# Nanobody substitutions against a bacterial DUF4065 domain-containing protein

Target sequence: MFTFNIDKLIHSVIFFVNQTAPDRLGKVKLMKLLYYSDFWHMRDYGRPIIGDTYCKLENGPVPFFTLNLISEAETCVNDQPDEEDLADTNTYVQKLKEAIGISLENYYGKKKLKFNPRIEFDSKIFSKSDLTIMKKVADEFYHDNGKEISEKTHKERGWELSELFGSIDYRYALDPDSIDYFNYWEKTLESFRTLLISSKTKESFA

Starting nanobody: QVQLVESGGGLVQVGGSLRLSCVVSGSDFFMYTVGWYRQAPGKRREMVADILPFGRTKYAGSVKGRFTISRDNAKKTSYLQMNNVKPEDTGVYYCRLREDELYWGQGTQVTVSS

The predicted pose of the binder on its target:
């Protein structure tokens, strides 16, 4: 139903790096901010922003494509690249690495994963409603760490109703009455398309 | 708190097989890359294999075709199947988890004898 948008992913990450409490943004928190962005936009406007596919894990929803892209980029940063790895690098992974540095940095005697933008945020790729929701998400969870935001996602209807390791249907962002109305319109629209096709077939007897 | 416990190390004959296990607790294991590293005496720790979320694997050239990394998300366990082992495979094998921080196990000794 929805298509993953790599450019919106990249610039959503850049947005959240600049709009959440310093030292609170790690891999866990980022995954949940993306979840709330896509699902709150679906709730309020009937579509996601980024359009990732979300999986149910024990500690909350996780975006499938984003998780894979970031995990691949981390591997390249932490290891000496060999020639085979470079030749096999996904185009989206290269776009991500060019836009955002993903590195382990010293933090109070430990190494912690950090996201360092290499380009400026480009708001022009987002609609006004996209930006409104992203700001609301950033403000709501500004002070949460990864554990705190993860616990909050356990109250999410889609997470509760999905199977572990399964995908989470975006329609769970809608309240039950909205789901029934949306499904009614889809069936009504499909019936109308069927009737329109039948009318065109009769008309083409000439 | 995140803990990693390796097991399965020991003595193995050249050309033989050994299976290492790494049990992870205190983490949402599925979300993270798990790897195996090894260290021979007097040498630096080197990557052996990584397995990413959803199953993509990477191997050091010296073990490709002989070793297989896998993961069981339900058991929060990574495995390293070592086949056709060679003397240069001797060392302490460490499990590594790449969360927001790096976590290491205590290591398990593998000794390849002729």
């Amino acid at each position: 139903m929805f298509t993953f948008n790599i450019d919106k992913l990249i610039h959503s990450v850049i947005f959240f790096v600049n709009q959440t409490a310093p030292d609170r943004l790690g891999k866990v928190k980022l995954m949940k901010l993306l979840y709330y962005s896509d699902f709150w936009h679906m709730r309020d406007y009937g579509r996601p922003i980024i359009g990732d596919t979300y999986c149910k894990l024990e500690n909350g929803p996780v975006p499938f494509f984003t998780l894979n892209l970031i995990s691949e980029a981390e591997t390249c940063v932490n290891d000496q690249p060999d020639e085979e790895d470079l030749a096999d690098t996904n185009t989206y992974v290269q776009k991500l690495k060019e836009a955002i540095g993903i590195s382990l940095e010293n933090y109070y005697g430990k190494k912690k994963l950090k996201f360092n933008p290499r380009i400026e945020f480009d708001s022009k790729i987002f609609s006004k409603s996209d930006l409104t929701i992203m700001k609301k998400v950033a403000d709501e969870f500004y002070h949460d760490n990864g554990k705190e935001i993860s616990e909050k996602t356990h109250k999410e209807r889609g997470w509760e109703l999905s199977e572990l390791f399964g995908s989470i249907d975006y329609r769970y962002a809608l309240d039950p009455d909205s789901i029934d109305y949306f499904n009614y319109w889809e069936k009504t629209l499909e019936s109308f398309r069927t009737l329109l096709i039948s009318s065109k077939t009769k008309e083409s007897f000439a | 708190q995140v803990q990693l416990v390796e097991s399965g190390g020991g003595l193995v004959q050249v050309g033989g097989s050994l299976r290492l296990s790494c049990v992870v607790s205190g983490s949402d294991f599925f979300m993270y890359t798990v790897g195996w590293y090894r260290q021979a005496p007097g040498k630096r720790r080197e990557m052996v294999a990584d397995i990413l979320p959803f199953g993509r694997t990477k191997y050091a050239g010296s073990v490709k075709g002989r070793f297989t990394i896998s993961r069981d998300n339900a058991k929060k366990t990574s495995y390293l199947q070592m086949n056709n082992v060679k003397p240069e495979d001797t060392g302490v094998y460490y499990c590594r988890l790449r969360e927001d921080e790096l976590y290491w196990g205590q290591g398990t000794q593998v000794t390849v004898s002729s």

The site on this DUF4065 protein includes a loop bearing L57, E58 and N59, a helical stretch from L67 to T75, and a patch around K27 and L113. The nanobody meets these mainly through CDR1, CDR2 and CDR3, respectively. Numbering is sequential along each chain rather than by an antibody scheme.

All structures and effects here come from computation, not experiment. Each mutant is made from and compared with the best design so far, and its substitutions, always in the nanobody, are kept only if it comes out ahead.

## F30W + F54L

What happens when CDR1 position 30 grows and CDR2 position 54 shrinks?

The calculation finds little difference, so the starting design stays. W30 keeps the packing of F30 on target L57 and F165 and adds C55 and L67. L54 still meets target F64 and N68 but loses L67. The changes may offset each other, or neither may matter much.

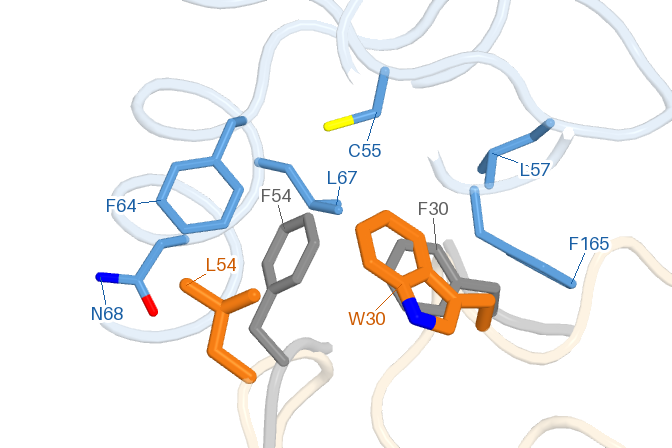
F30W + F54L near target L57, F64, L67 and F165, with old side chains gray, new ones orange and target residues blue. In every panel, a dashed line is a polar contact in that particular model; a bond that most other predictions lack is treated as absent in the text.

## L52H + L102F

How do rings fare in place of these CDR2 and CDR3 leucines?

The pair is computed to be unfavorable. H52 trades packing on target S71 and E72 for a hydrogen bond to the S71 backbone, while F102 rests on target L104 as leucine did. The lost packing is a plausible cost, though neither substitution is isolated.

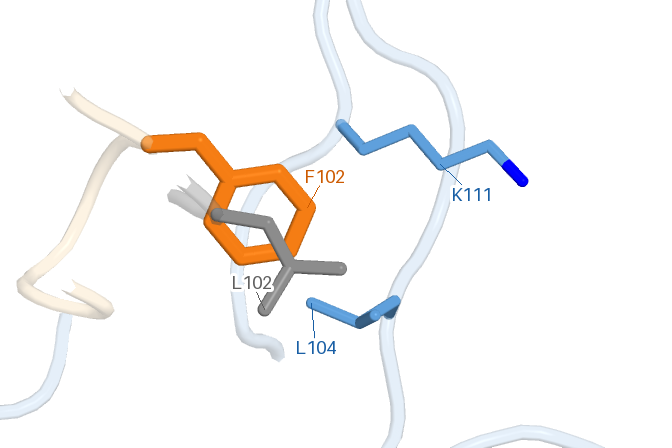
L102F beside target L104 and K111.

## D28G + L102Y

What follows from removing a CDR1 acid and placing tyrosine in CDR3?

This mutant is expected to reduce affinity. G28 removes a negative charge near target E58 but gives up packing on L57 and N59. Y102 still lies against target L104, and nanobody E99 gains contact with target V28. The lost packing may outweigh any relief from repulsion.

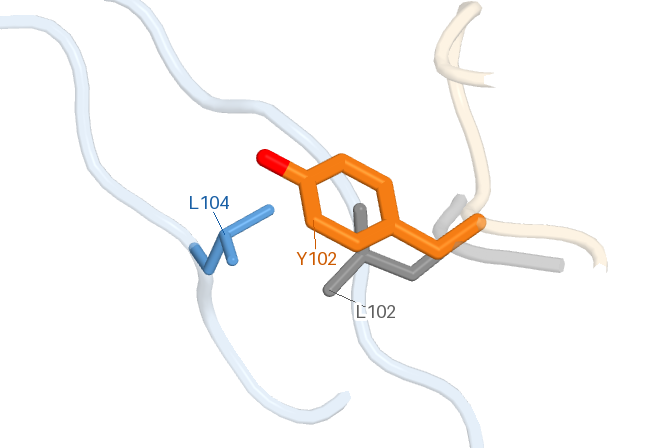
L102Y beside target L104.

## F30A + T33I

How does CDR1 respond to less bulk at 30 and more at 33?

The calculation favors this mutant, which becomes the best design so far. A30 still contacts target L57 and F165, although nanobody D28 slips off L57. T33 only grazed target S71, whereas I33 packs against S71 and E74. Isoleucine may fill spare room beside the helix, but the credit belongs to the pair.

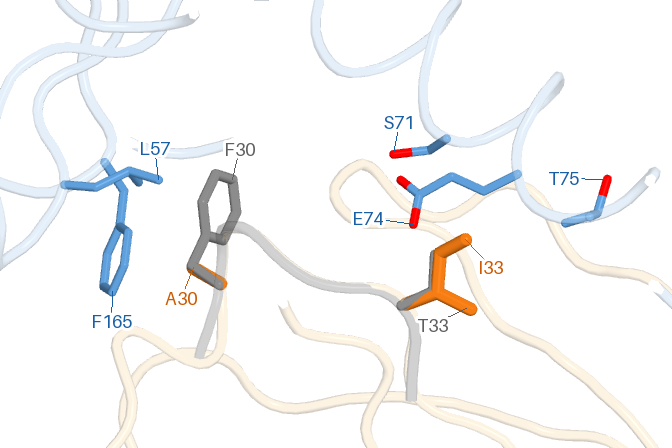
F30A + T33I among target L57, S71, E74 and F165.

## F54S

What is the effect of replacing this CDR2 ring with a small polar side chain?

It is expected to enhance affinity, and S54 is carried forward. F54 lay against target C55, F64, L67 and N68, while serine only brushes N68. The contacts do not explain the gain. Perhaps a smaller residue lets the loop settle more comfortably.

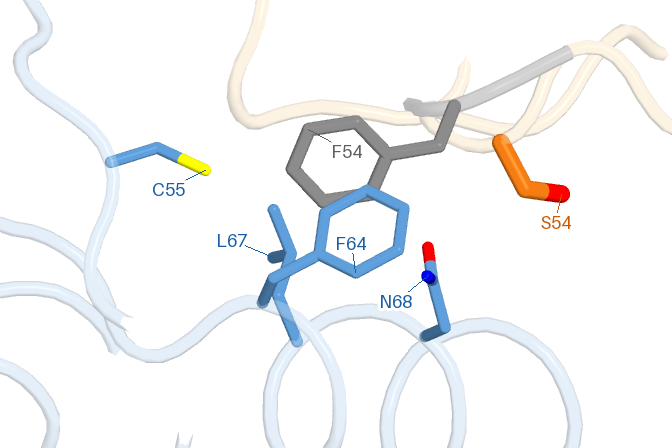
F54S near target C55, F64, L67 and N68.

## A30M + I33T

What if position 30 lengthens while 33 returns to threonine?

The result is computed to be unfavorable. M30 reaches the same target residues as alanine, L57 and F165, while T33 loses the packing on S71 and E74. Nanobody D28 also comes away from target E58, and framework N73 from target F165. Either substitution could be responsible.

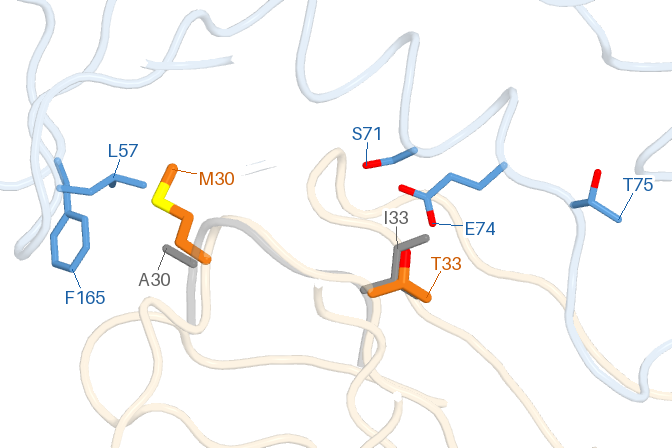
A30M + I33T among target L57, S71, E74 and F165.

## A30G + R56G

How does glycine perform at these CDR1 and CDR2 positions?

The calculation strongly disfavors it. G30 loses alanine's packing and only skims target L57 and L67. G56 has no lasting contact, whereas R56 packed against target E72 and formed a salt bridge with it. Both losses could contribute, as could added loop flexibility.

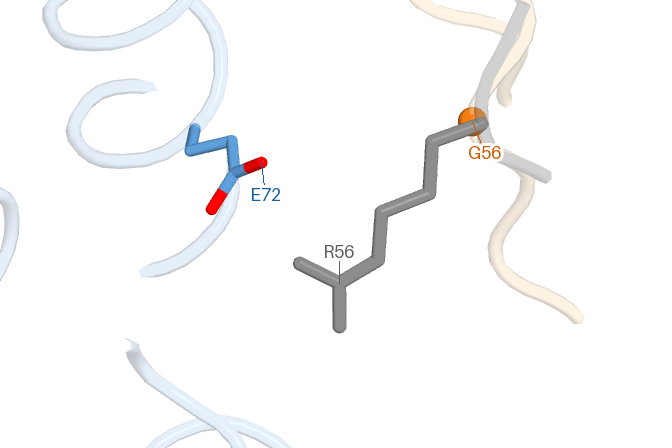
R56G beside target E72.

## P53W + R56N

What comes of a large ring and a neutral amide in CDR2?

Affinity is expected to fall sharply. P53 sat on target L67 and S71. W53 leaves S71, spreads across C55, L57, F64, L67 and N68, and hydrogen-bonds to N68. N56 replaces the salt bridge to target E72 with a hydrogen bond. The lost charge pair or crowding by tryptophan may outweigh the broader contact.

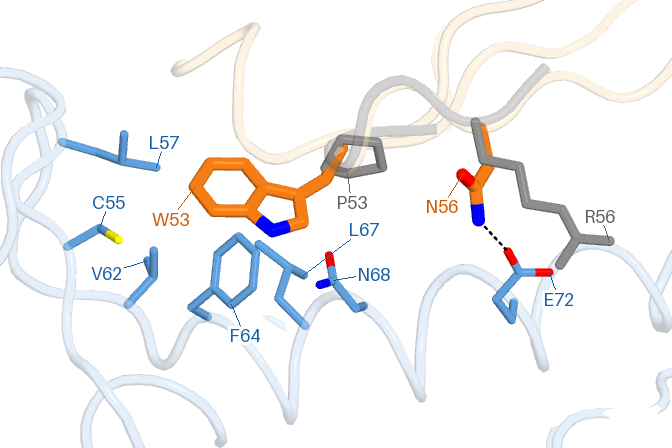
P53W + R56N with target residues including L57, F64, L67, N68 and E72.

## A30I

What does a branched side chain do at CDR1 position 30?

It is computed to be unfavorable. I30 meets target L57 and F165 just as alanine did. However, nanobody D28 loses its packing and backbone hydrogen bond to target E58, and nanobody N73 leaves target F165. Isoleucine seems to displace its neighbors without finding a new partner.

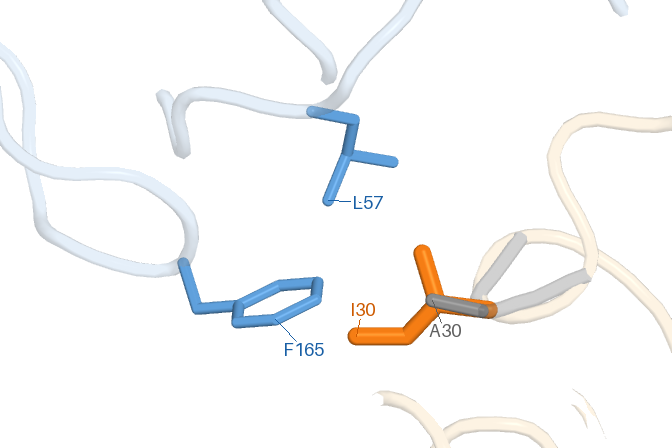
A30I beside target L57 and F165.

## L52G

What happens when this CDR2 side chain is removed?

The mutant is disfavored by the calculation. The leucine's packing on target S71 and E72 disappears, and nanobody I33 and R98 both lose contact with target E74. L52 thus appears to seat the surrounding residues on the helix as well as covering it directly.

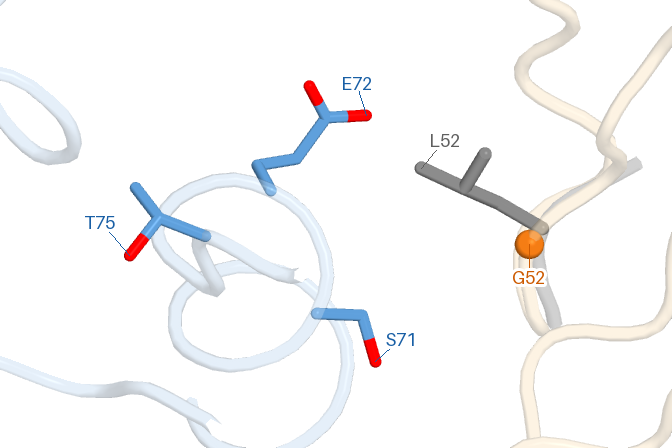
L52G near target S71, E72 and T75.

## D28Y + I33L

How does CDR1 fare with a tyrosine at 28 and an isomer swap at 33?

Reduced affinity is expected. Y28 still touches target E58 and N59 but loses L57 and the aspartate's hydrogen bonds to the E58 and N59 backbone. L33 only grazes target E74 and T75, where isoleucine packed on S71 and E74. A new hydrogen bond from nanobody S54 to target N68 apparently cannot compensate.

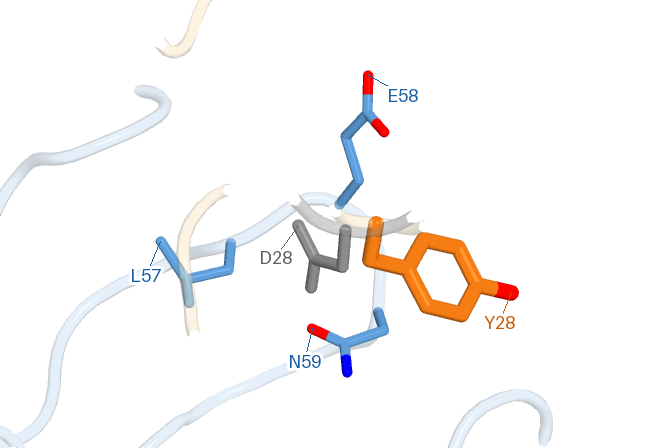
D28Y beside target L57, E58 and N59.

## K58F

What is the effect of exchanging this CDR2 lysine for an aromatic ring?

The exchange is computed to be unfavorable. F58 keeps the packing on target T75 and adds D85, and nanobody K64 gains a salt bridge to D85. These gains do not explain the outcome, but a positive charge may suit this acidic surface better than a nonpolar ring.

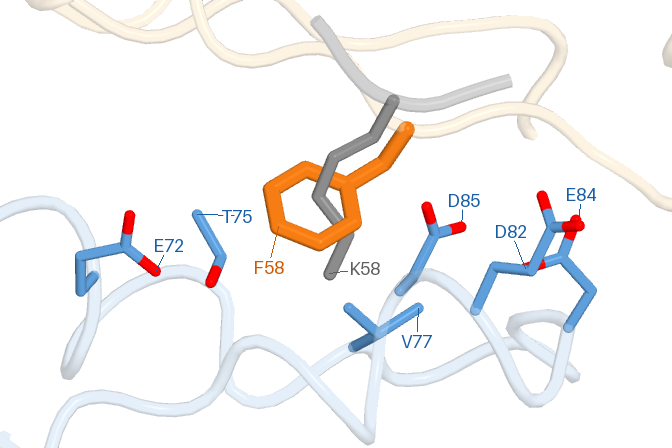
K58F near target E72, T75, D82, E84 and D85.

## Y32R + Y59H

What follows when these CDR1 and CDR2 tyrosines are replaced?

The calculation disfavors the pair. Y32 packed on target K27, but R32 finds no stable partner, possibly because both side chains are positive. Position 59 has no lasting target contact before or after. Elsewhere, gains at target N59 and V28 accompany lost packing on E58 and E74.

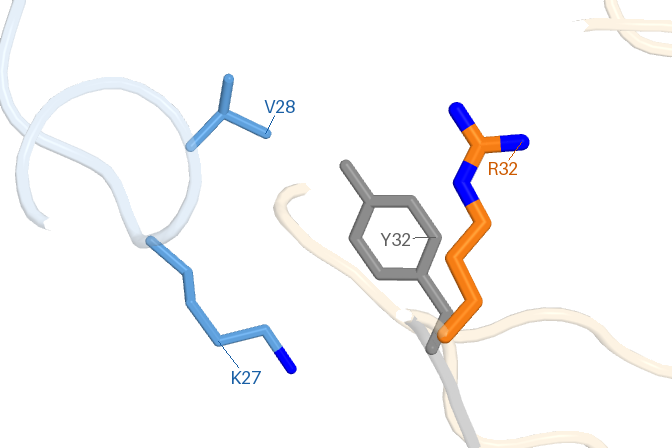
Y32R near target K27 and V28.

## D28E + Y32R

How does R32 fare alongside a longer acid at CDR1 position 28?

This combination is expected to reduce affinity. E28 keeps the packing on target L57, E58 and N59 but loses the hydrogen bond to the N59 backbone. R32 again leaves target K27, only brushing V28. Nanobody D100 gains a hydrogen bond to the V28 backbone, seemingly too little to offset these losses.

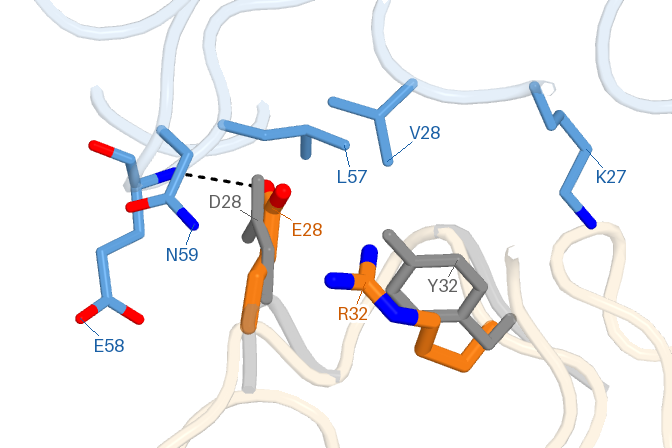
D28E + Y32R with target K27, V28, L57, E58 and N59.

## D100L

What does a nonpolar side chain do in place of this CDR3 aspartate?

It is computed to be unfavorable. D100 packed on target G26 and hydrogen-bonded to the backbones of K27 and L113, whereas L100 only grazes K111. Nanobody E99 gains a salt bridge to target K27, but packing on target E58, E74 and L104 is lost. The aspartate probably anchors the loop.

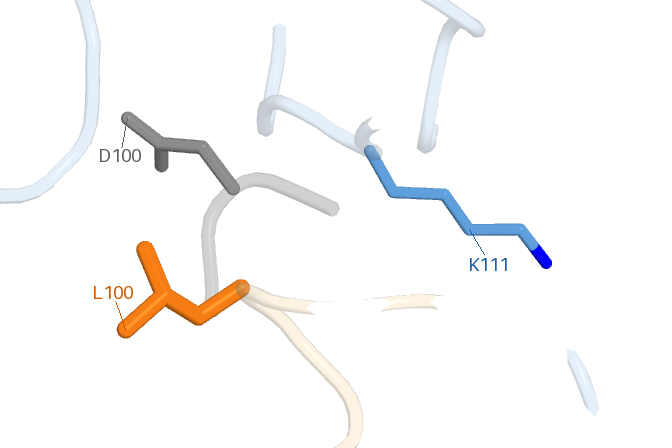
D100L near target K111, with the old binder laid onto the new pose.

## Y32N + P53T

How do compact polar residues perform at these CDR1 and CDR2 positions?

They are favored by the calculation, giving a new best design so far. N32 replaces packing on target K27 with a hydrogen bond, and the backbones of nanobody M31 and R98 also bond to K27. T53 keeps proline's packing on target L67 and S71 while adding hydrogen bonds to N68 and S71. Both plausibly satisfy polar groups without crowding, though their shares are unknown.

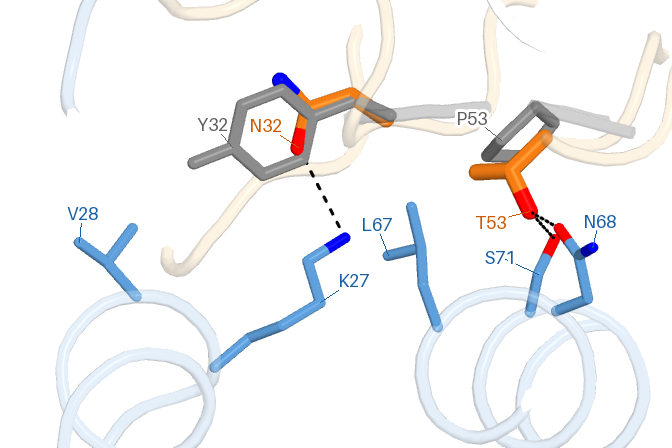
Y32N + P53T with target K27, L67, N68 and S71.

## S27G + T53S

What happens when positions 27 in CDR1 and 53 in CDR2 are each trimmed?

Lower affinity is expected. G27 skims target N59 as serine did, but nanobody D28 loses its hydrogen bonds to the target E58 and N59 backbone. S53 retains only packing on target L67, dropping its hold on N68 and S71. Threonine's methyl may orient its hydroxyl, and glycine may loosen CDR1.

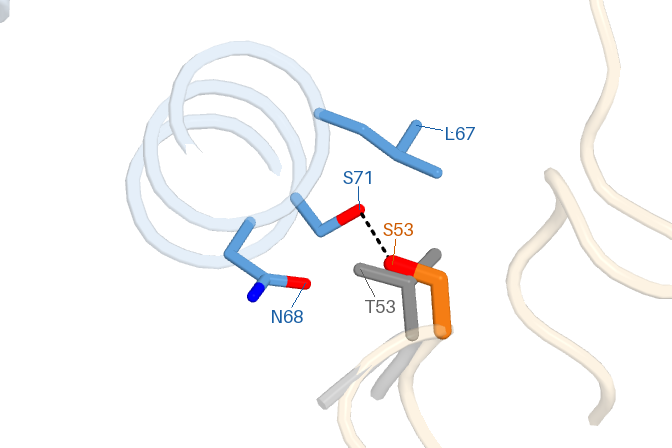
T53S beside target L67, N68 and S71.

## S27D + R56E

What is the effect of adding acids to CDR1 and CDR2?

The mutant is computed to be unfavorable. D27, like serine, makes only slight contact with target N59. E56 abolishes the arginine's salt bridges to target E72 and D85 and puts a negative charge beside E72, making the charge reversal the likelier cause.

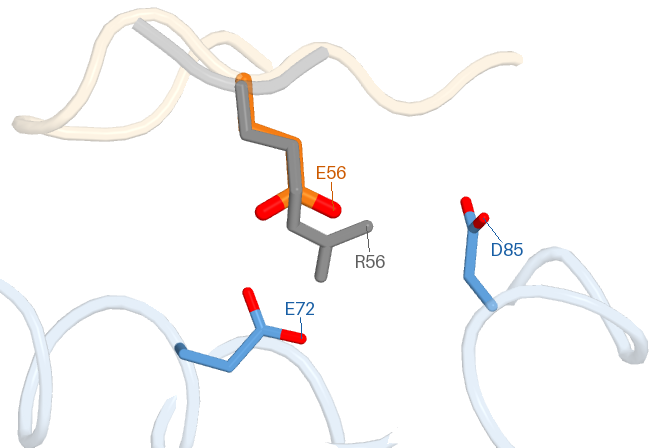
R56E near target E72 and D85.

## What this target wants from a binder

The best design overall carries F30A + Y32N + T33I + P53T + F54S. It is strongly favored over the start by the calculation, with a confidently predicted interface.

Final nanobody: QVQLVESGGGLVQVGGSLRLSCVVSGSDFAMNIVGWYRQAPGKRREMVADILTSGRTKYAGSVKGRFTISRDNAKKTSYLQMNNVKPEDTGVYYCRLREDELYWGQGTQVTVSS

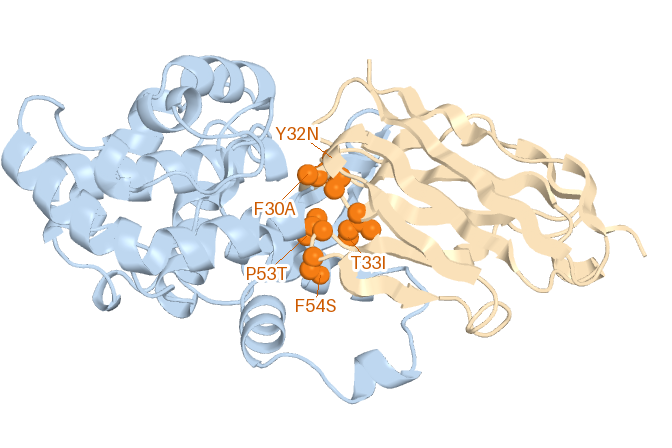
The whole final complex, with the target pale blue, the nanobody pale orange and the side chains that differ from the start as orange spheres.

Along the target helix, the predictions favor aliphatic packing from nanobody I33 and L52, hydrogen bonds from T53, and a small residue such as serine at 54. Positive charges at R56 and K58 suit the acidic surface around target E72 and D85.

At the target L57–N59 loop, they favor nanobody D28, which bonds to the backbone, and alanine at 30. Around target K27, they favor an amide at nanobody position 32 and the anchoring D100, with L102 resting on target L104.

The calculations argue against glycine at 52, isoleucine at 30, phenylalanine at 58 and leucine at 100. Paired substitutions also caution against losing R56, placing arginine at 32, or using rings at 53 and 102. Well-placed hydrogen bonds and matching charges appear to count for more here than added bulk.